A helix-borne tryptophan was the most distinctive residue at this site on the target, an interleukin from the turtle group Durocryptodira. The binder was an antibody Fv, with its heavy chain (HC) and light chain (LC) numbered sequentially. All structures and outcomes here came from computational prediction, not from an assay.

Target: MRGLHALLLVSLLTCFSVRGRRVCGKEAIRVLQNVTKLLGDATDGTLYTPEDITVCMAENLNCFHTELRVIQWEHREHTASLSLLIRHLSQLEKLRTCKTDRQCHPCEGHREQPMPQFLSKLLEQLQWDCWVQGSNMHSCPSWPG

Starting Fv: VH: QVQLQESGPGLVAPSQSLSITCTVSGFSLTKYSVNWVRQPPGKGLEWLGMIFKRDDTEYNSALKSRLSISKDNSKSQVFLKMNSLHTDDTARYYCARRKLRRFAYWGQGTTLTVSS VL: DIVLTQSPASLSASVGETVTITCRASGNIQSRLAWYQQKQGKSPQLLVYYNSKLADGVPSRFSGSGSGTQYSLKINSLQPEDFGSYYCQHLYSPPSTFGGGTKLEIK

Backbone model:
Amino acid sequence: MRGLHALLLVSLLTCFSVRGRRVCGKEAIRVLQNVTKLLGDATDGTLYTPEDITVCMAENLNCFHTELRVIQWEHREHTASLSLLIRHLSQLEKLRTCKTDRQCHPCEGHREQPMPQFLSKLLEQLQWDCWVQGSNMHSCPSWPG
Amino acid sequence: QVQLQESGPGLVAPSQSLSITCTVSGFSLTKYSVNWVRQPPGKGLEWLGMIFKRDDTEYNSALKSRLSISKDNSKSQVFLKMNSLHTDDTARYYCARRKLRRFAYWGQGTTLTVSS
Amino acid sequence: DIVLTQSPASLSASVGETVTITCRASGNIQSRLAWYQQKQGKSPQLLVYYNSKLADGVPSRFSGSGSGTQYSLKINSLQPEDFGSYYCQHLYSPPSTFGGGTKLEIK
Repeated sequence: MRGLHALLLVSLLTCFSVRGRRVCGKEAIRVLQNVTKLLGDATDGTLYTPEDITVCMAENLNCFHTELRVIQWEHREHTASLSLLIRHLSQLEKLRTCKTDRQCHPCEGHREQPMPQFLSKLLEQLQWDCWVQGSNMHSCPSWPG
Repeated sequence: QVQLQESGPGLVAPSQSLSITCTVSGFSLTKYSVNWVRQPPGKGLEWLGMIFKRDDTEYNSALKSRLSISKDNSKSQVFLKMNSLHTDDTARYYCARRKLRRFAYWGQGTTLTVSS
Repeated sequence: DIVLTQSPASLSASVGETVTITCRASGNIQSRLAWYQQKQGKSPQLLVYYNSKLADGVPSRFSGSGSGTQYSLKINSLQPEDFGSYYCQHLYSPPSTFGGGTKLEIK
């Protein structure tokens, strides 16, 4: 019984890994939509927000989840939802191992945006990633990932 | 405009309790946290603690047993209470509002002297 | 708790000089560092946040730099109004501790 469950889990993980370029953040999108409802415009501060979602995917994802950690102090009642979103973004970042010849902006080099615009841009980033992973096996401009 | 103003008793005897009030304007305590910082004469800044928008608190671990922070959202007031005062608690006490990565707004501070 | 060690504790300089103040953290604070200026009898005033971002209205002669556990504040071409005390603070995790301060005095 346990051996069958372990084989099934390994098969799912192996299948997922083999199709790593096709793995996208559908679950991260669902979690983000919930976080967006919970937070709304509750924070008056601003967050570094990558504007060009089509390049520097790993650096953008790093910036997004790092900025979410900044707001956890103010939203402790939502720590479980924020931590889950941060975990998904960190996992996606690790799967987007493409290198690029272009210089990527550090997180603090991006323009700061209010919470609603930050969350909206993150949604755009995840939706774009899912579109790219579903439509192009060589979506990484600087592979070999 | 965002403003914070501290008020307190000025002089208190050792072993007694302190209550300092931070009155805020230009923002709602239901949306923002408030921090307390003190500065003994001629010395540096010491973070004391904070109260979050939903009333939970964090304290400086060295002072936690003596500190209590509370608030009244309808009066726009935050309260710092400290028990068992020592002469070492003599300081200027500030309240400050955080704007994510910085303490962007500070009160002018109120001086507390703990003396016999 | 993360401890911030500022150096030097005091510094004498003349108008027009360039000075550097350092802040060392006991653990990696990932650039969550702010710098404050305090004039005698006044509240602290924010100069720099997130290591290198100037607060609104702060002259460009102020700059912050560093990473990990090592940070510095540089003041180019000191002006008479720059003398006072300087503090670093981390905002990485509670408690949000301050450095011990640096008193900048006119030579």

Residues labelled HC or LC belong to the binder, and all others, including that tryptophan, Trp73, to the target. Each mutant was built on the incumbent, the best design so far.

## Mutant 1

HC Lys31 to Tyr, HC Tyr32 to Arg and HC Arg98 to Trp replaced residues that respectively grazed Ala42, packed against Asp44, and touched Val70, Trp73 and Glu74. Against the starting design, the mutant likely lost on binding. No reliable pose emerged, so contacts could not explain why.

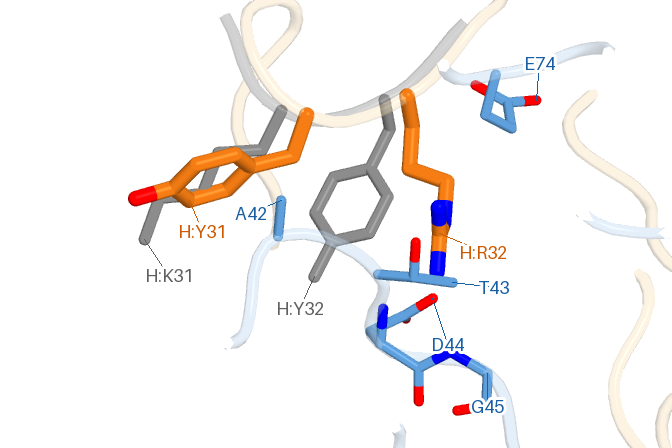
HC Tyr32 to Arg and HC Lys31 to Tyr, overlaid on the earlier pose near Ala42 and Asp44, with old side chains gray, new ones orange and target residues blue. Throughout, dashed lines are the polar contacts of just the one model drawn; some don't hold up in repeat predictions, and the text doesn't count them.

## Mutant 2

HC Asp55 to Gly and LC Gln30 to Arg changed residues without steady contacts, while LC Tyr92 to Leu replaced one that brushed Trp73. Predicted affinity rose, making this the incumbent. HC Arg101 gained packing against Val70, but LC Arg30 sat near the like-charged Arg69 and the other new residues made no lasting contact, leaving the gain largely unexplained.

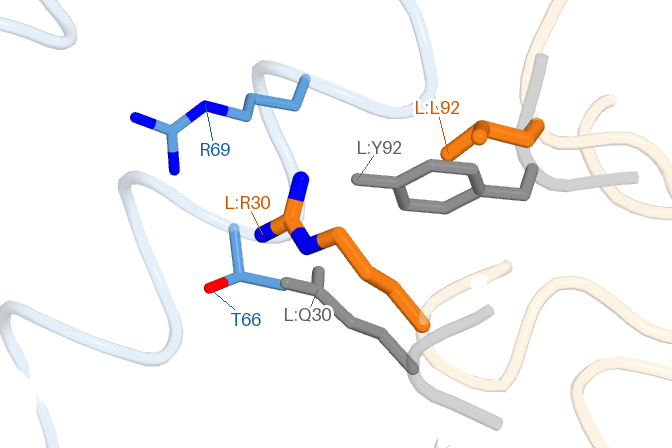
LC Gln30 to Arg and LC Tyr92 to Leu, with Thr66 and Arg69.

## Mutant 3

HC Tyr32 to Asn and LC Arg32 to Ile replaced hydrogen-bond partners of the Asp44 and Thr66 backbones, respectively. The pair greatly strengthened predicted binding and was carried forward. HC Asn32 only grazed Glu74, but LC Ile32 packed against Thr66 and Val70, and LC Arg30 now hydrogen-bonded to Asn62 and His65. A branched hydrocarbon plausibly suited that partly nonpolar helix face, though neither substitution was tested alone.

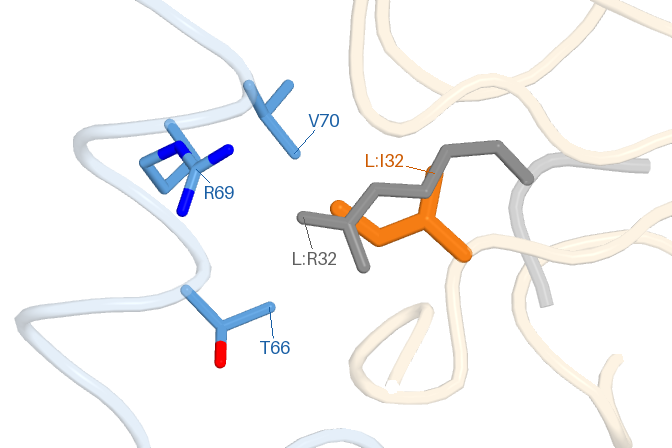
LC Arg32 to Ile, with Thr66, Arg69 and Val70.

## Mutant 4

HC Ser33 to Thr, HC Arg54 to Tyr and LC Ser52 to Glu altered contacts with Glu74, Glu77 and Glu108, respectively. The mutant's modelled affinity trailed the incumbent's badly. HC Tyr54 still packed against Glu77, but HC Thr33 lost serine's hydrogen bonds, and LC Glu52 traded a hydrogen bond for likely repulsion from Glu108. Either could have hurt.

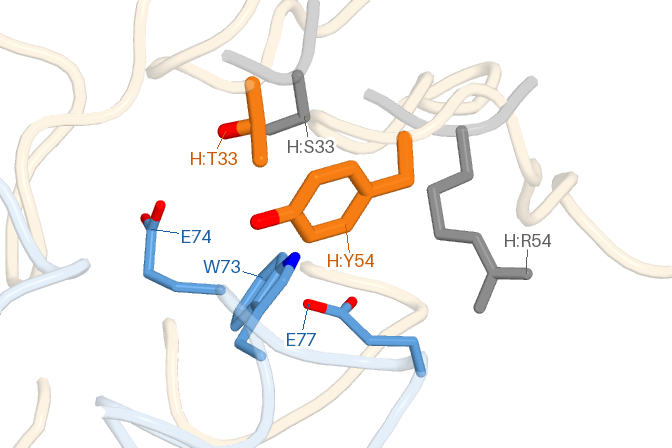
HC Ser33 to Thr and HC Arg54 to Tyr, with Glu74 and Glu77.

## Mutant 5

HC Ser33 to Arg replaced Glu74's hydrogen-bond partner, and LC Arg30 to Ser replaced that of Asn62, His65 and Thr66. The bottom line was much poorer predicted binding. HC Arg33 formed a salt bridge with Glu74, but HC Met50 and HC Arg98 came off Trp73, perhaps displaced by its bulk. LC Ser30 also lost arginine's hydrogen bonds.

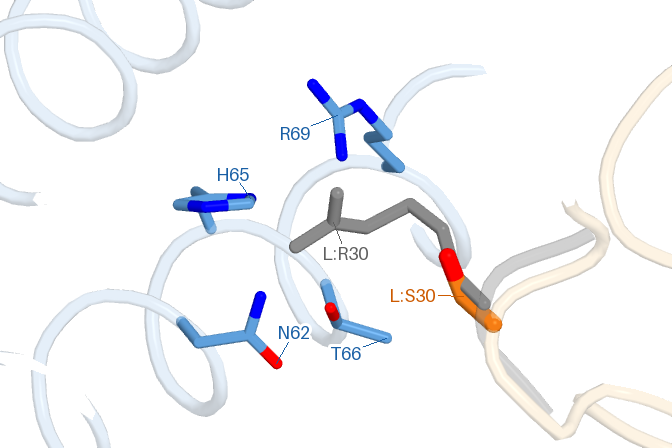
LC Arg30 to Ser, with Asn62, His65 and Thr66.

## Mutant 6

HC Phe52 to Tyr altered a ring lying against Trp73 and Arg76, and LC Ser52 to Asn altered a hydrogen bond to Glu108. The mutant likely tied on binding, so the incumbent stayed. HC Tyr52 hydrogen-bonded to Arg76 but left Trp73, while LC Asn52 kept the Glu108 bond, apparently an even exchange.

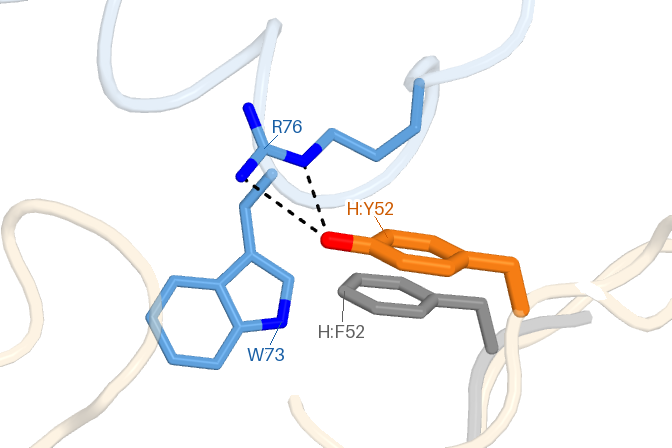
HC Phe52 to Tyr, with Trp73 and Arg76.

## Mutant 7

LC Arg30 to Val replaced the partner of Asn62, His65 and Thr66, and LC Leu91 to Ser replaced a marginal Trp73 contact. Predicted affinity stayed level, and neither was kept. LC Val30 packed against Thr66, and LC Ser91 against Trp73. The arginine's hydrogen bonds therefore looked replaceable, casting more suspicion on HC Arg33 in mutant 5.

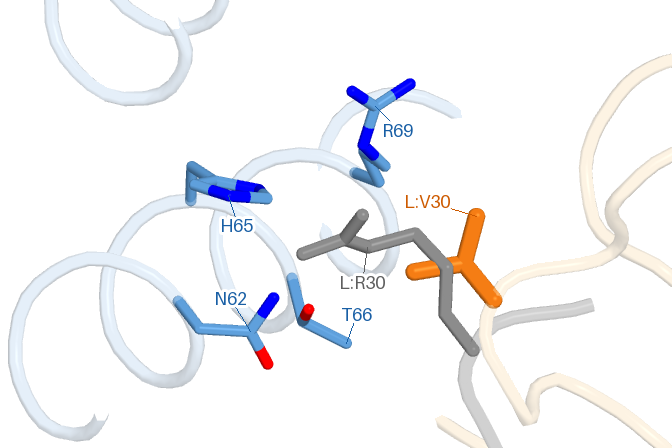
LC Arg30 to Val, with Asn62, His65 and Thr66.

## Mutant 8

HC Phe52 to Tyr, LC Leu91 to Arg and LC Pro94 to Ile changed three neighbours of Trp73, with the leucine only grazing it. Together they sharply weakened predicted binding, and no trustworthy pose remained. Since HC Tyr52 had been tolerated, the LC substitutions were likelier causes.

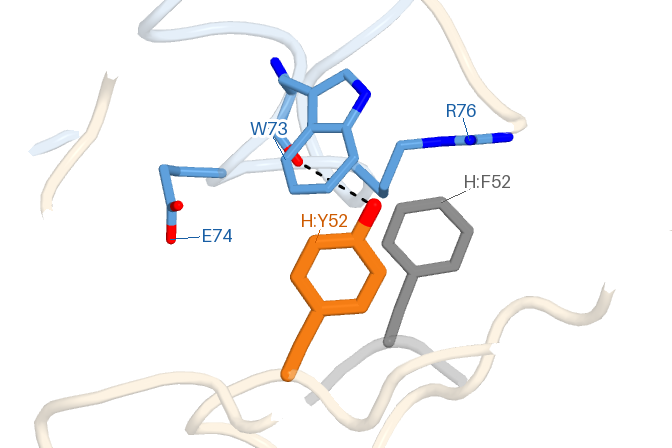
HC Phe52 to Tyr, with Trp73 and Arg76.

## Mutant 9

HC Asn35 to Tyr enlarged a residue that skimmed Trp73, while HC Phe52 to Tyr again altered packing against Trp73 and Arg76. Computed affinity trailed the incumbent's. Both tyrosines packed against Trp73, but LC Tyr50 lost Thr66. Given mutant 6, bulk at HC position 35 was the likelier problem.

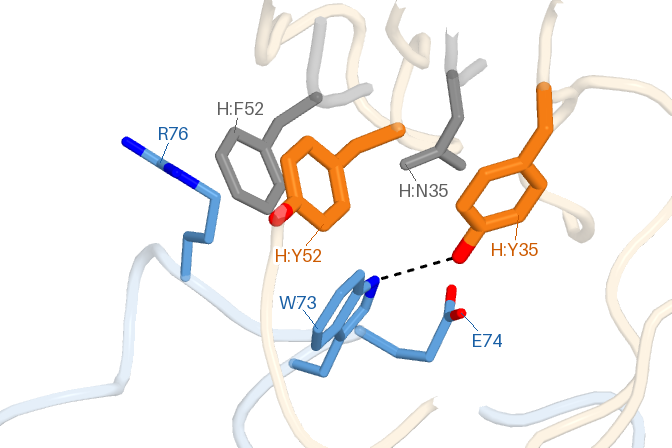
HC Phe52 to Tyr and HC Asn35 to Tyr, with Trp73 and Arg76.

## Mutant 10

HC Lys53 to Asp, LC Lys53 to His and LC Ser93 to Gln replaced a Glu77 salt bridge, contacts with Glu108 and a faint Trp73 contact, respectively. The predicted result was far poorer binding. LC His53 hydrogen-bonded to Tyr48 and LC Gln93 to Arg69, but HC Asp53 faced Glu77, probably turning attraction into repulsion.

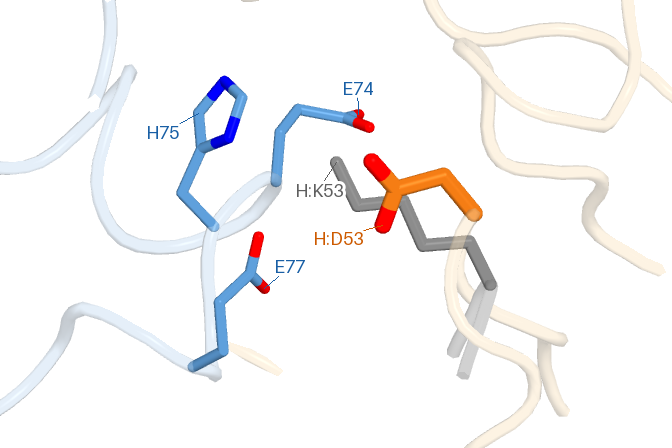
HC Lys53 to Asp, with His75 and Glu77.

## Mutant 11

HC Asn35 to Trp, HC Met50 to Tyr and LC Ser93 to Glu all bordered Trp73, although only the methionine had packed against it. The mutant likely lost on binding. Both new rings met Trp73 and LC Glu93 formed a salt bridge with Arg69, yet HC Ser33 lost a Glu74 hydrogen bond. Crowding was again plausible.

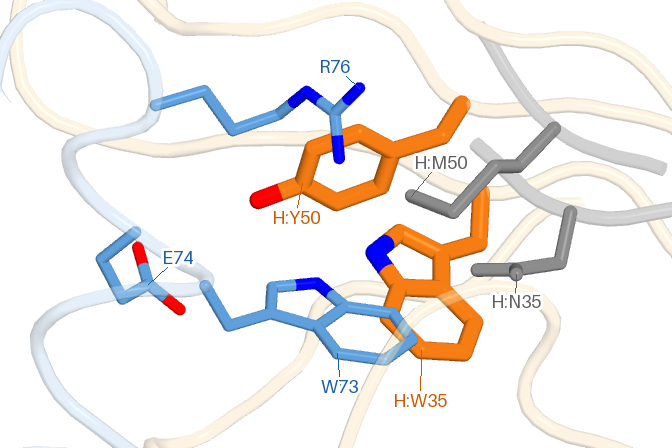
HC Met50 to Tyr and HC Asn35 to Trp, with Trp73 and Glu74.

## Mutant 12

HC Arg98 to Tyr and LC Leu92 to Met replaced residues resting on Trp73 and Arg69, respectively. Modelled affinity held steady, and the incumbent remained. Both contacts survived, and HC Tyr98 also reached Glu74, perhaps offsetting a lost HC Ser33 hydrogen bond and HC Asp56 salt bridge.

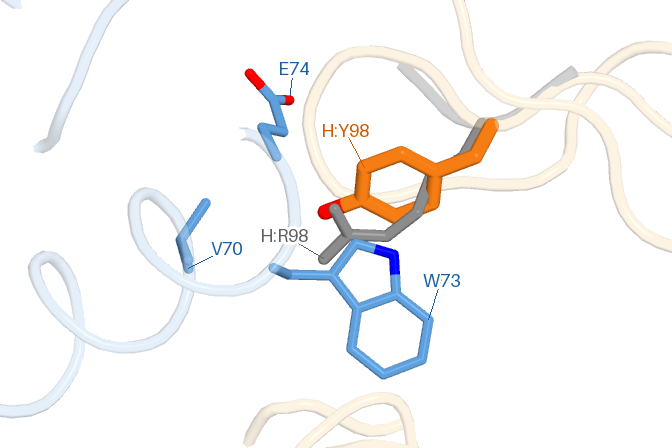
HC Arg98 to Tyr, with Trp73 and Glu74.

## Mutant 13

HC Asp56 to Ser, LC Arg30 to Glu and LC Ser52 to Lys replaced the Arg76 salt bridge, the hydrogen bonds around His65 and a Glu108 hydrogen bond, respectively. They severely weakened predicted binding. LC Glu30 paired with Arg69, but HC Ser56 made no steady contact and LC Lys52 hardly reached Glu108. Neighbouring LC packing also loosened, suggesting cumulative damage.

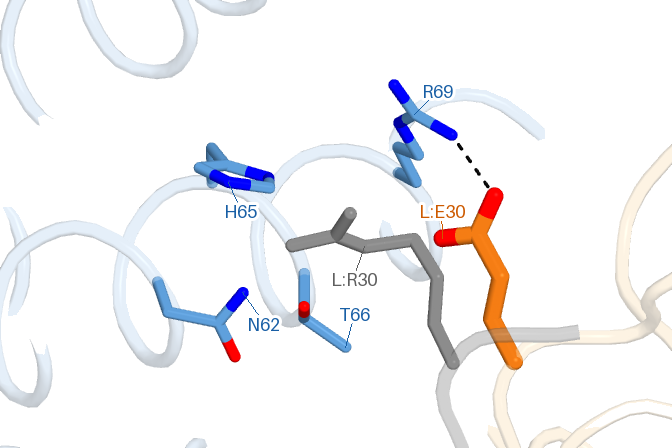
LC Arg30 to Glu, with His65 and Arg69.

## Mutant 14

HC Phe52 to Ala and LC Pro94 to Ala trimmed Trp73 contacts, and HC Leu100 to Met replaced packing against Gly45 and Val70. Predicted affinity about equalled the incumbent's, so nothing was kept. HC Ala52 touched only Arg76, LC Ala94 retained Trp73, and HC Met100 added Leu47 and Glu74. The phenyl ring appeared dispensable in this combination.

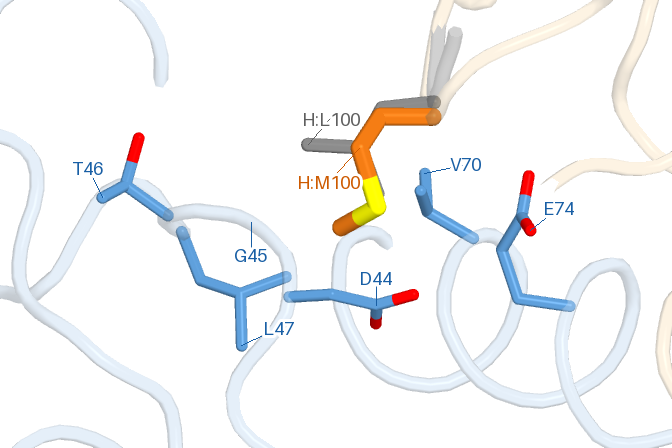
HC Leu100 to Met, with Gly45, Leu47, Val70 and Glu74.

## Mutant 15

HC Leu100 to Gln replaced packing against Gly45 and Val70. HC Arg101 to Leu replaced salt bridges with Glu67 and Glu112, and LC Tyr50 to Thr replaced a ring touching Tyr48, Thr66, Glu67, Cys107 and Glu108. The bottom line was much poorer computed binding. HC Gln100 took over contacts with Thr46, Tyr48 and Glu112, but HC Leu101 kept only Val70 and LC Thr50 only Glu108. Losing both charge pairing and broad packing probably outweighed that compensation.

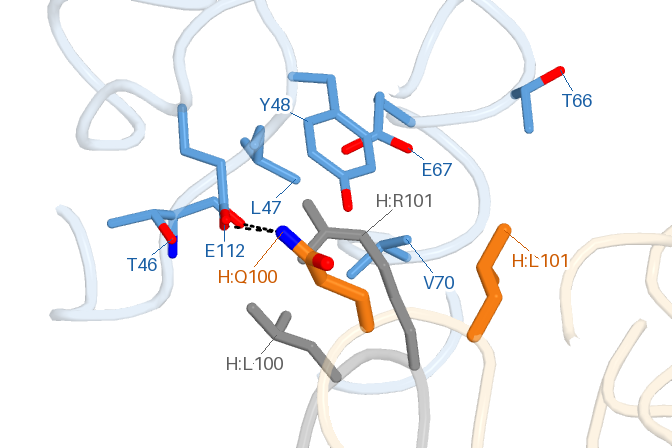
HC Leu100 to Gln and HC Arg101 to Leu, with Tyr48, Glu67, Val70 and Glu112.

## Mutant 16

HC Phe52 to Gly, HC Arg54 to Leu and HC Glu58 to Thr replaced packing against Trp73 and Arg76, packing against Glu77 and an Arg76 salt bridge, respectively. The mutant likely won on binding and became the incumbent. HC Gly52 had no steady contact, HC Leu54 kept Glu77, HC Thr58 hydrogen-bonded to Arg76, and HC Phe103 reached Trp73. Smaller side chains may have let the helix settle better.

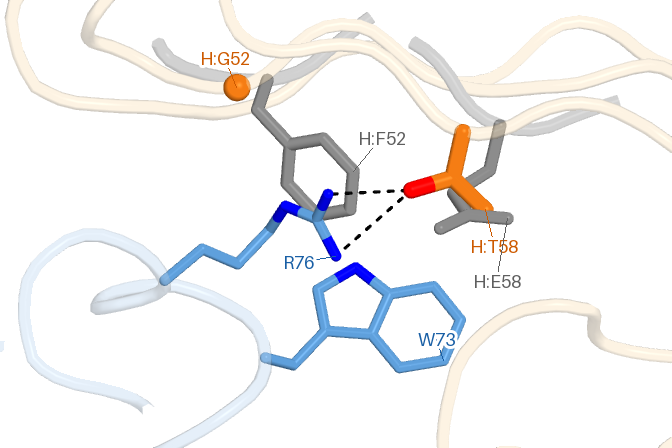
HC Glu58 to Thr and HC Phe52 to Gly, with Trp73 and Arg76.

## Mutant 17

HC Ser33 to Gly and HC Thr58 to Tyr replaced hydrogen-bond partners of Glu74 and Arg76, respectively, while framework LC Tyr49 to Lys replaced a slight Tyr48 contact. Predicted affinity fell. HC Tyr58 still bonded to Arg76 and LC Lys49 only grazed the target, but HC Gly33 lost Glu74. Three contacts elsewhere also went, including HC Phe103 on Trp73, so the cost was probably shared.

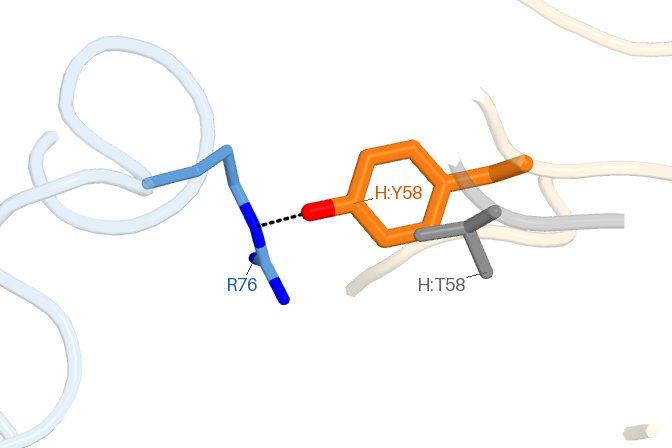
HC Thr58 to Tyr, with Arg76.

## What the predictions favored

The best design was mutant 16, which included the substitutions of mutants 2 and 3 and was predicted to bind far better than the start.

Final Fv: VH: QVQLQESGPGLVAPSQSLSITCTVSGFSLTKNSVNWVRQPPGKGLEWLGMIGKLGDTTYNSALKSRLSISKDNSKSQVFLKMNSLHTDDTARYYCARRKLRRFAYWGQGTTLTVSS VL: DIVLTQSPASLSASVGETVTITCRASGNIRSILAWYQQKQGKSPQLLVYYNSKLADGVPSRFSGSGSGTQYSLKINSLQPEDFGSYYCQHLLSPPSTFGGGTKLEIK

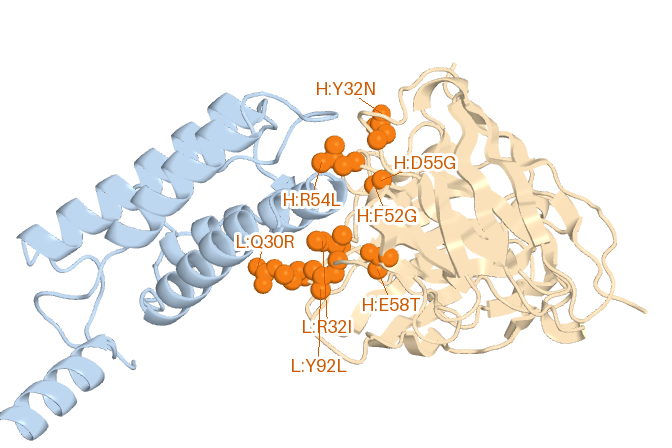
The final complex, with the target pale blue, the binder pale orange and side chains differing from the start as orange spheres.

Because substitutions came in groups, these preferences are inferences. The predictions favored positive charge facing the target's acids: HC Arg101 at Glu67 and Glu112, HC Lys53 at Glu77, and the untested HC Arg97 at Asp44. They also favored nonpolar side chains near Thr66 and Val70 (LC Ile32 and HC Leu100) and a broad ring, LC Tyr50, spanning Tyr48 to Glu108.

Small polar residues suited the remaining charges: HC Ser33 at Glu74, HC Asp56 and HC Thr58 at Arg76, and LC Ser52 (or Asn) at Glu108. Trp73 was held by HC Met50, HC Arg98, HC Phe103, LC Pro94 and LC Ser96, and needed no ring at HC position 52.

The models argued against large rings at HC position 35, replacing HC Ser33, and acids facing Glu77 or Glu108. New salt bridges with Glu74 or Arg69 did not rescue the mutants that carried them.